The binder covers a mostly helical surface of RefZ, the forespore capture DNA-binding protein of Bacillales, where exposed aromatic rings lie alongside a cluster of acidic side chains. Structures and binding changes alike are computed from modelled interfaces, not measured.

Target sequence: MRKNSKAAIIDAAIYLFNTKGFNGTSVRDIAARADVNAANISYYFQNKNGLLENCFTVFFESYLKELEKGFSFLEYGPEYCLNAMVENVLRYQCENIQLTRFILREMTIDSQVVREIMSTYHVKERYMFKKVLEAGIENGEFKKHSVQYSILQLKGLLQMPFLNTHYVTEVLHVQPHEKYFADKYSDEISHWIKGTLCTEQQAHQKMLINI

Starting binder, a nanobody of 126 residues: EVQLVESGGGVVQPGGSLRLSCAASGFTLSENHMYWYRQAAGIERELIASIRRSGLTFYVKSVKGRFTISRDNSENTMYLQMNSLRAEDTGLYYCAKASSGVGPFLAGRPEALDYWGQGTLVTVSS

Numbering is sequential along each chain and follows no antibody scheme. At the start, the binder's CDR2 loop faces target Glu87, Asp183 and Asp187, while CDR3 and part of the framework cover target Phe73, Tyr76 and Tyr80. Each round makes one mutation in the parent sequence, meaning the best binder design so far.

## Round 1: Leu113 to Ile

Is Leu113 to Ile bad news for binding?

Result: No, it is very good news, with a large predicted gain, and the variant becomes the parent sequence. Neither leucine nor isoleucine keeps a steady contact with the target from this CDR3 position, so contacts do not explain the gain. Isoleucine branches closer to the backbone and may influence how the loop sits.

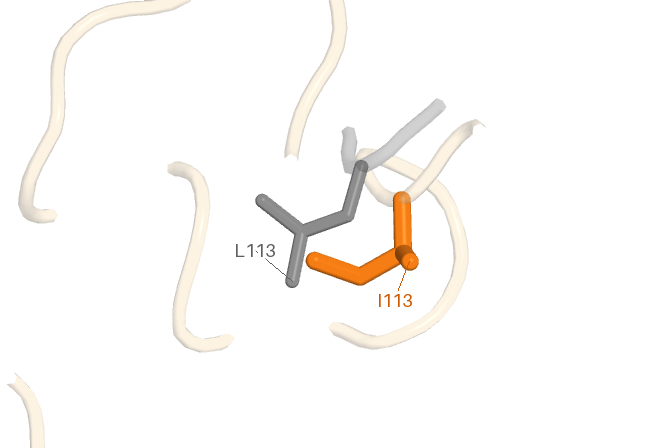
Binder Leu113 to Ile, with the old side chain gray and the new one orange; target residues, blue in close-ups, are too distant to appear here. Only one of the repeated predictions is pictured each time, with dashes for its possible hydrogen bonds; the discussion ignores those that don't recur across predictions.

## Round 2: Arg52 to His

Is the Arg52 to His variant worse at binding than the parent sequence?

Result: Yes, it is predicted to be far worse and is discarded. In CDR2, Arg52 forms salt bridges with target Glu87 and Asp187, despite the like charge of target Arg91 nearby. The histidine variant cannot be placed on the target with confidence, so its contacts are unknown. A shorter, mostly neutral side chain is probably a poor partner for these acids.

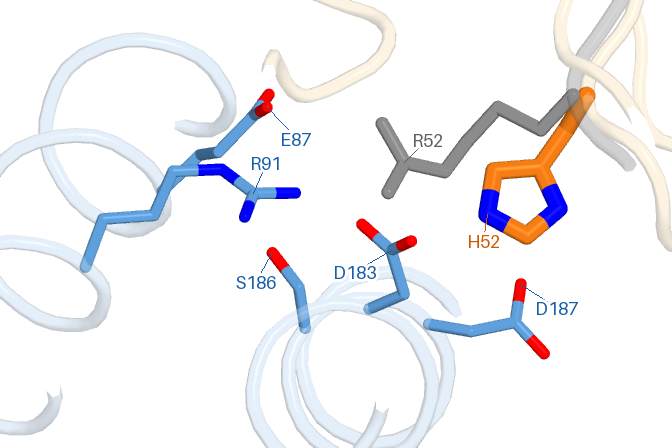
Binder Arg52 to His, with target Glu87, Arg91, Asp183 and Asp187.

## Round 3: Leu56 to Phe

Is Leu56 to Phe predicted to strengthen or weaken binding?

Result: It is predicted to weaken it, so leucine stays. This CDR2 leucine rests against target Asp187 and His191. Phenylalanine lies against target Ser190, His191 and Lys194, and binder Arg53 loses its salt bridge to target Asp183. Making room for the ring may cost more than its new contacts return.

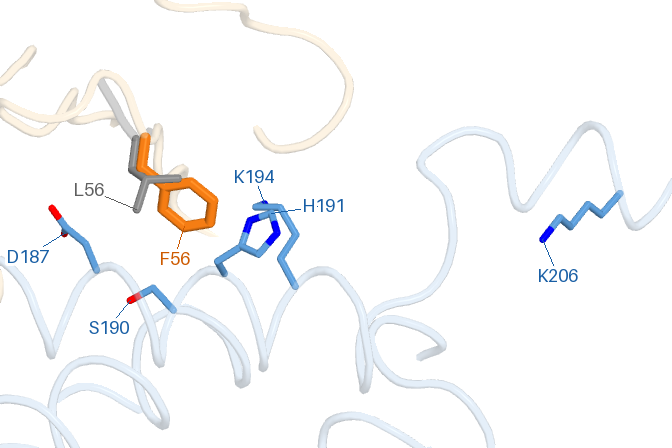
Binder Leu56 to Phe, with target Asp187, Ser190, His191 and Lys194.

## Round 4: Arg109 to Lys

Which word fits binding after Arg109 to Lys: stronger or weaker?

Result: Weaker, by a wide predicted margin, and the parent sequence stands. Arg109 in CDR3 hydrogen-bonds to target Ser72 and Tyr76, pairs with target Glu75 and leans on target Phe73. Lysine retains only the Phe73 contact. Binder Phe58 also leaves target Ser190, and binder Leu106 leaves target Phe73. Positive charge alone seems unable to replace arginine's broad, hydrogen-bonding guanidinium group.

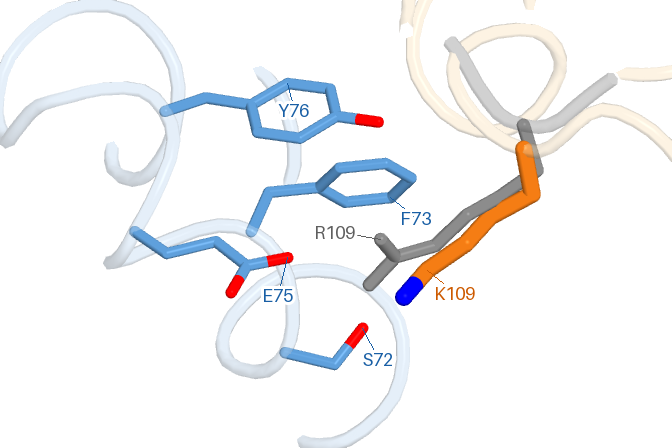
Binder Arg109 to Lys, with target Ser72, Phe73, Glu75 and Tyr76.

## Round 5: Gly55 to Val

How would you characterise the effect of Gly55 to Val?

Result: Unfavourable: predicted binding suffers, and glycine is kept. Neither residue engages the target steadily from this CDR2 position, and binder Lys64 even gains a hydrogen bond to target Gln202. The contacts leave the loss unexplained, though the loop may need a backbone shape that glycine adopts more easily than valine.

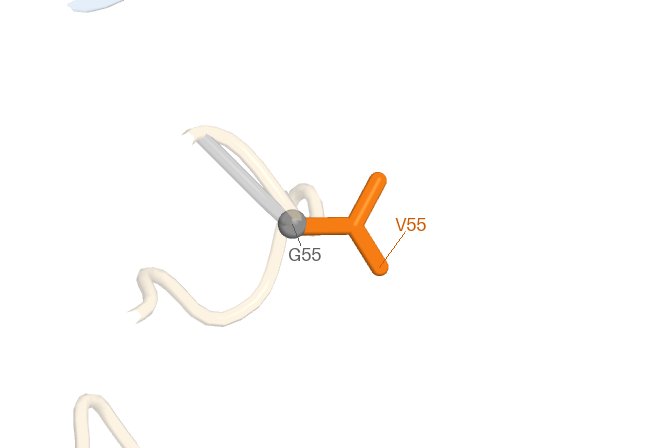
Binder Gly55 to Val, with no target residue near enough to draw.

## Round 6: Gly108 to Asn

Is Gly108 to Asn bad news for binding?

Result: Yes, predicted binding falls sharply, and the mutation is dropped. The backbone of Gly108 in CDR3 hydrogen-bonds to target Tyr76, whereas asparagine sits against target Phe73 instead. Hydrogen bonds also disappear between binder His33 and target Asp183, the binder Phe105 backbone and target Tyr80, and binder Arg109 and the target Ser72 backbone. Adding a side chain here probably stops the loop from settling closely.

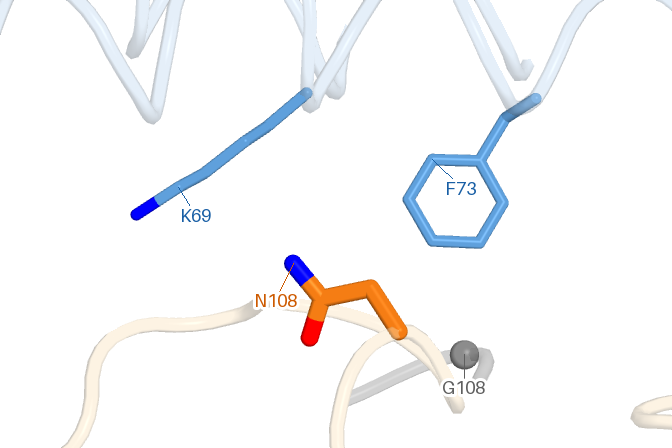
Binder Gly108 to Asn, with the old binder laid onto the new pose beside target Lys69 and Phe73.

## Round 7: Leu56 to Gln

Does the Leu56 to Gln variant bind less well than the parent sequence?

Result: Yes, its computed binding is worse, so leucine remains. Where leucine fits against target Asp187 and His191, glutamine only grazes those residues and target Ser190. Taken with the phenylalanine result, this suggests that the site suits a nonpolar side chain of moderate size.

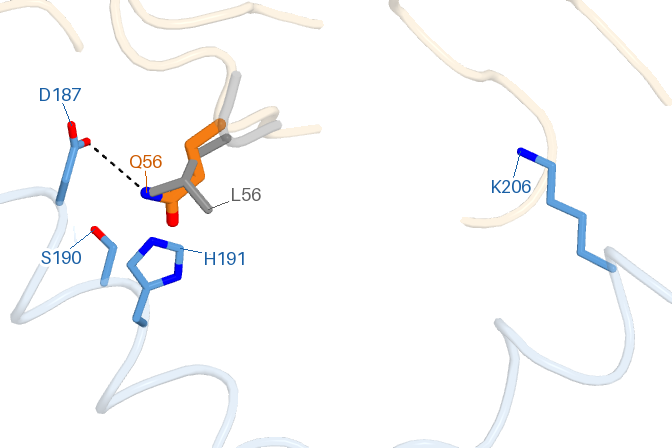
Binder Leu56 to Gln, with target Asp187, Ser190 and His191.

## Round 8: Leu106 to Glu

Is Leu106 to Glu expected to strengthen or weaken binding?

Result: It is expected to strengthen it, and Glu106 joins Ile113 in the parent sequence. Leucine at this CDR3 position lies against target Phe73 and Asn88. Glutamate preserves that packing and adds a hydrogen bond to Asn88, a plausible source of the gain. Binder Arg109 also rearranges, bonding to the backbone of target Lys69 while giving up its links to target Glu75, Tyr76 and the Ser72 backbone.

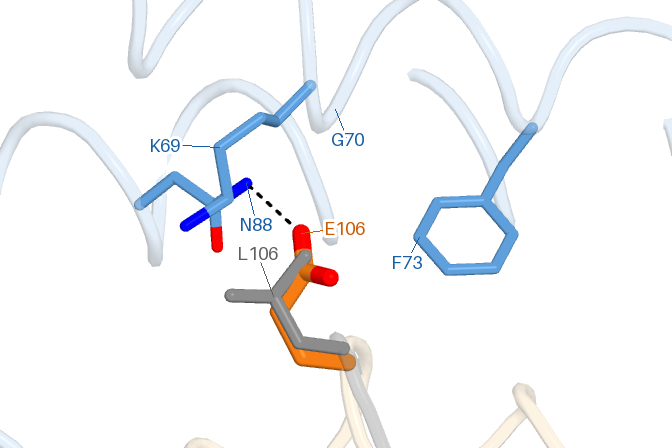
Binder Leu106 to Glu, with target Lys69, Gly70, Phe73 and Asn88.

## Round 9: Arg52 to His

With binder Glu106 in place, is binding stronger or weaker after Arg52 to His?

Result: Weaker, according to the prediction, so arginine stays. Arg52 now forms salt bridges with target Glu87, Asp183 and Asp187, while histidine merely brushes Asp187. Binder Ser54 also loses its hydrogen bond to that aspartate. New contacts, including a bond from the binder Glu106 backbone to target Glu87, apparently cannot make up for the missing charge pairs.

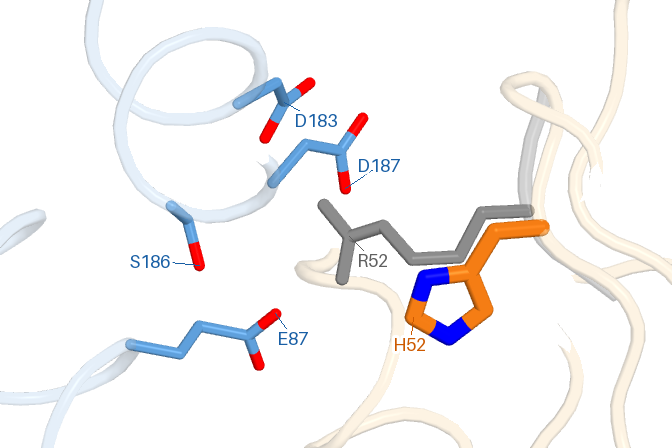
Binder Arg52 to His, with target Glu87, Asp183, Ser186 and Asp187.

## Round 10: Ser100 to Pro

What is the effect of Ser100 to Pro on binding?

Result: Neutral: predicted binding is about the same, and the parent sequence keeps serine. Neither residue has a lasting contact with the target. Proline restricts the backbone, but this part of CDR3 seems to accept the restriction without benefiting from it.

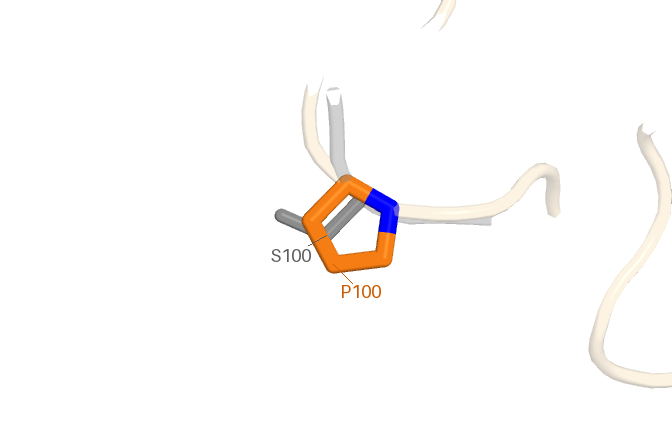
Binder Ser100 to Pro, with no target residue close enough to show.

## Round 11: Arg109 to Met

Does Arg109 to Met spell bad news for binding?

Result: Yes, the predicted loss is large, and arginine is retained. In this parent sequence, Arg109 hydrogen-bonds to target Ser72 and the target Lys69 backbone while resting on target Phe73. Methionine keeps only the contact with that ring, which binder Glu106 no longer touches. It has the length to pack here but cannot donate hydrogen bonds from its side chain, which likely explains the loss.

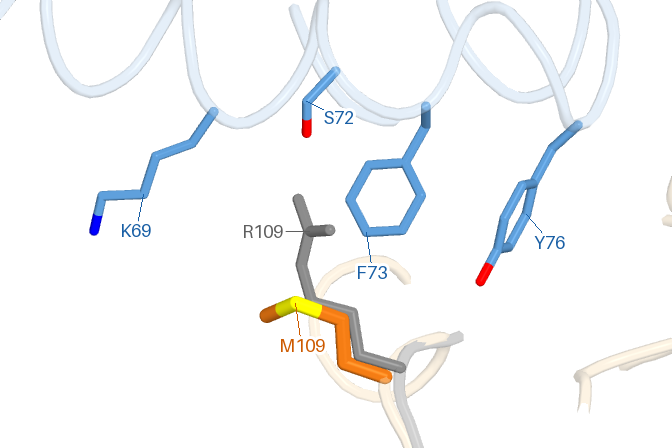
Binder Arg109 to Met, with target Lys69, Ser72, Phe73 and Tyr76.

## Round 12: Arg109 to Lys

Is the Arg109 to Lys variant worse at binding than the parent sequence, now that both carry Glu106?

Result: Yes, it is predicted to be worse and is set aside. Lysine again reaches target Phe73 but does not reproduce the hydrogen bonds to target Ser72 and the Lys69 backbone. Since lysine can donate such bonds, the reach and geometry of arginine appear to matter.

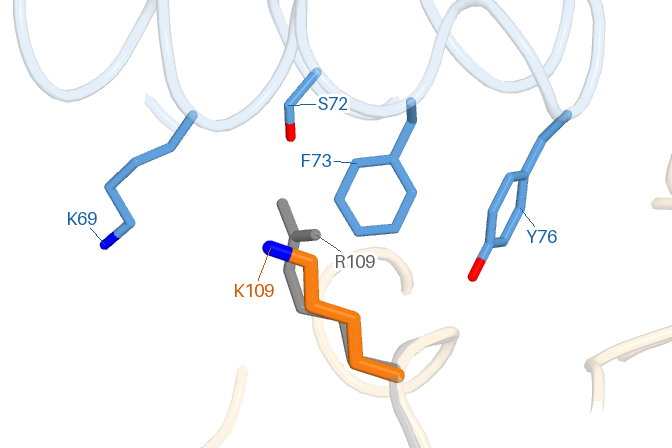
Binder Arg109 to Lys, with target Lys69, Ser72, Phe73 and Tyr76.

## Round 13: Pro104 to Ile

Does Pro104 to Ile strengthen or weaken modelled binding?

Result: Modelled binding weakens, and the mutation is not kept. Pro104 in CDR3 sits against target Glu87, which isoleucine scarcely reaches. Next door, binder Phe105 loses its backbone hydrogen bonds to target Tyr80 and Glu87. That disturbance seems to outweigh the bonds that binder Arg109 regains with target Tyr76 and the Ser72 backbone.

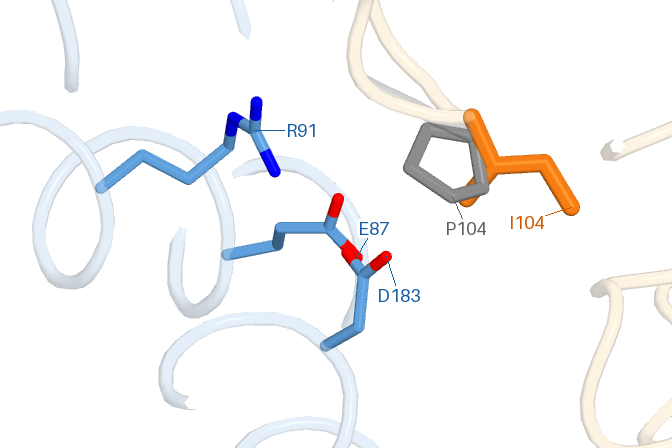
Binder Pro104 to Ile, with target Glu87, Arg91 and Asp183.

## Round 14: Arg52 to Asn

Stronger or weaker: which describes binding after Arg52 to Asn?

Result: Weaker in the prediction, leaving the parent sequence unchanged. The salt bridges to target Glu87, Asp183 and Asp187 give way to a glancing contact with Asp187. Among other adjustments, binder Ser54 switches its hydrogen bond from target Asp187 to His191. Asparagine is polar but presumably lacks the length and charge this cluster calls for.

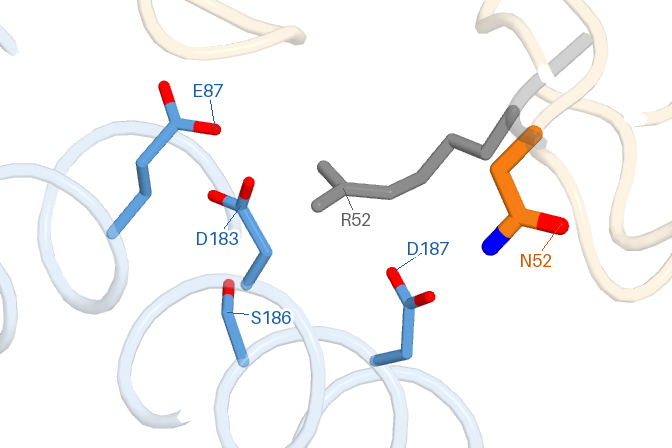
Binder Arg52 to Asn, with target Glu87, Asp183, Ser186 and Asp187.

## Round 15: Arg109 to Asn

How would you describe the effect of Arg109 to Asn?

Result: Very unfavourable: computed binding suffers greatly, and arginine stays. Arg109 engages target Lys69, Ser72 and Phe73, but the asparagine variant yields no reliable arrangement on the target to compare with it. The short amide may be unable to span those partners.

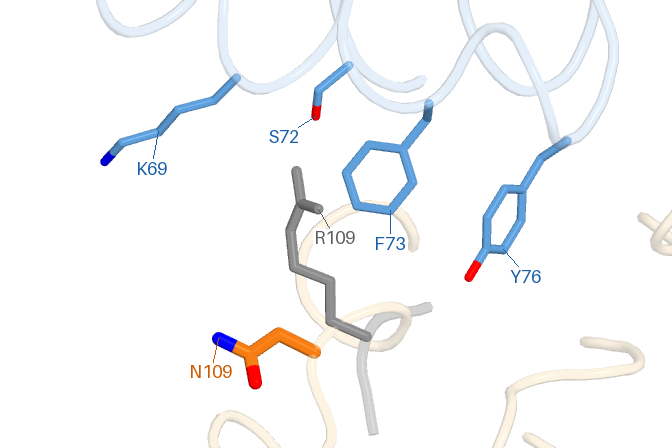
Binder Arg109 to Asn, with target Lys69, Ser72, Phe73 and Tyr76.

## Round 16: Ser54 to Lys

Is Ser54 to Lys bad news for binding?

Result: Yes, predicted binding declines, so serine is kept. Ser54 in CDR2 hydrogen-bonds to target Asp187. Lysine only skims target Asp187 and Glu188, and binder Arg52 loses its salt bridge to target Glu87. Even beside acidic residues, an extra positive charge seems to be worth less than a small, well-placed hydroxyl.

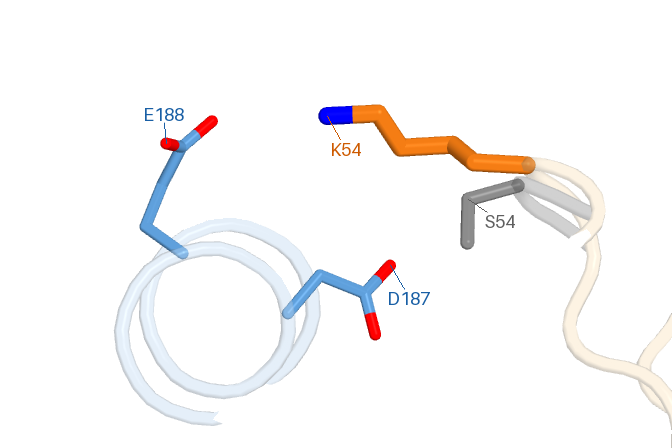
Binder Ser54 to Lys, with target Asp187 and Glu188.

## Round 17: Arg52 to Ser

Is the Arg52 to Ser variant a poorer binder than the parent sequence?

Result: Yes, it is predicted to be much poorer and is discarded. Serine makes none of arginine's salt bridges and has only faint contact with target Asp187. The binder shifts on the target, its Leu56 and Phe58 change partners, and its Lys61 stops packing against target Tyr76. This suggests that Arg52 helps position the whole nanobody.

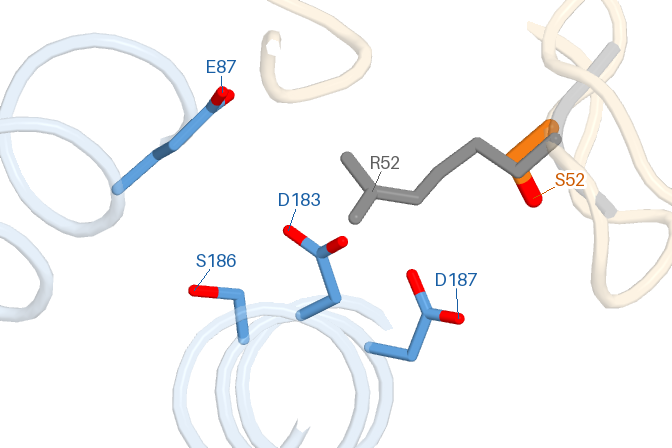
Binder Arg52 to Ser, with target Glu87, Asp183, Ser186 and Asp187.

## Round 18: Pro104 to Phe

Is Pro104 to Phe predicted to strengthen or weaken binding?

Result: It is predicted to strengthen it, and the variant becomes the parent sequence. Proline's packing against target Glu87 is replaced by a backbone hydrogen bond to that residue. Binder Arg52 gains packing with target Asp187, binder Leu56 moves from Asp187 to target Ser190, and binder Phe58 moves from Ser190 to target Glu79. Replacing proline frees a backbone NH, but isoleucine does so too and fares worse. Phenylalanine, unbranched next to the backbone, may better allow the loop shape that this bond needs.

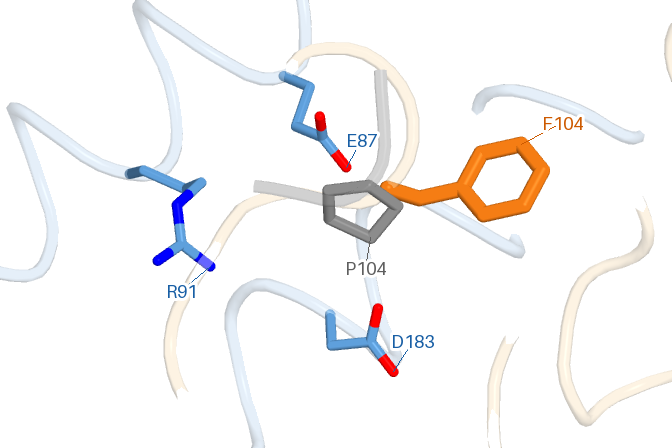
Binder Pro104 to Phe, with target Glu87, Arg91 and Asp183.

## What this target wants

The best design carries Leu113 to Ile, Leu106 to Glu and Pro104 to Phe, all in CDR3. It is predicted to bind far better than the starting nanobody, and its interface is modelled with confidence.

Final sequence: EVQLVESGGGVVQPGGSLRLSCAASGFTLSENHMYWYRQAAGIERELIASIRRSGLTFYVKSVKGRFTISRDNSENTMYLQMNSLRAEDTGLYYCAKASSGVGFFEAGRPEAIDYWGQGTLVTVSS

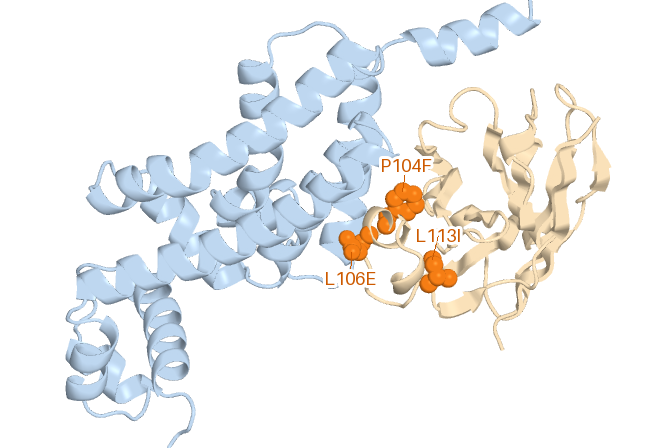
The final complex, with the target pale blue, the binder pale orange and the side chains that differ from the start as orange spheres.

The predictions favour arginine at binder positions 52 and 109, where every replacement tried loses ground. In the final complex, Arg52 forms salt bridges with target Asp183 and Asp187, supported in that acidic patch by binder His33, Arg53 and Ser54. Arg109 lies on target Phe73 and hydrogen-bonds to target Ser72 and the Lys69 backbone.

Around these anchors, the predictions favour small binder residues at Ser54, Gly55 and Gly108, and a medium nonpolar one at Leu56. Binder Leu47, Phe58, Val60 and Phe105 cover the patch around target Tyr76 and Tyr80, and binder Lys64 pairs with target Glu79 and Glu141, although no round tests these positions.

In CDR3, the preferred residues are Phe104, whose backbone bonds to target Glu87, along with Glu106 and Ile113. Glu106 bonds to target Asn88 when introduced, but neither it nor Ile113 is among the final contacts, so their benefit may be partly indirect.

The predictions argue against trading either anchoring arginine for charge, polarity or packing alone. They also discourage enlarging the binder's small residues at 54, 55 and 108, putting a bulky or polar side chain at 56, and using isoleucine at 104.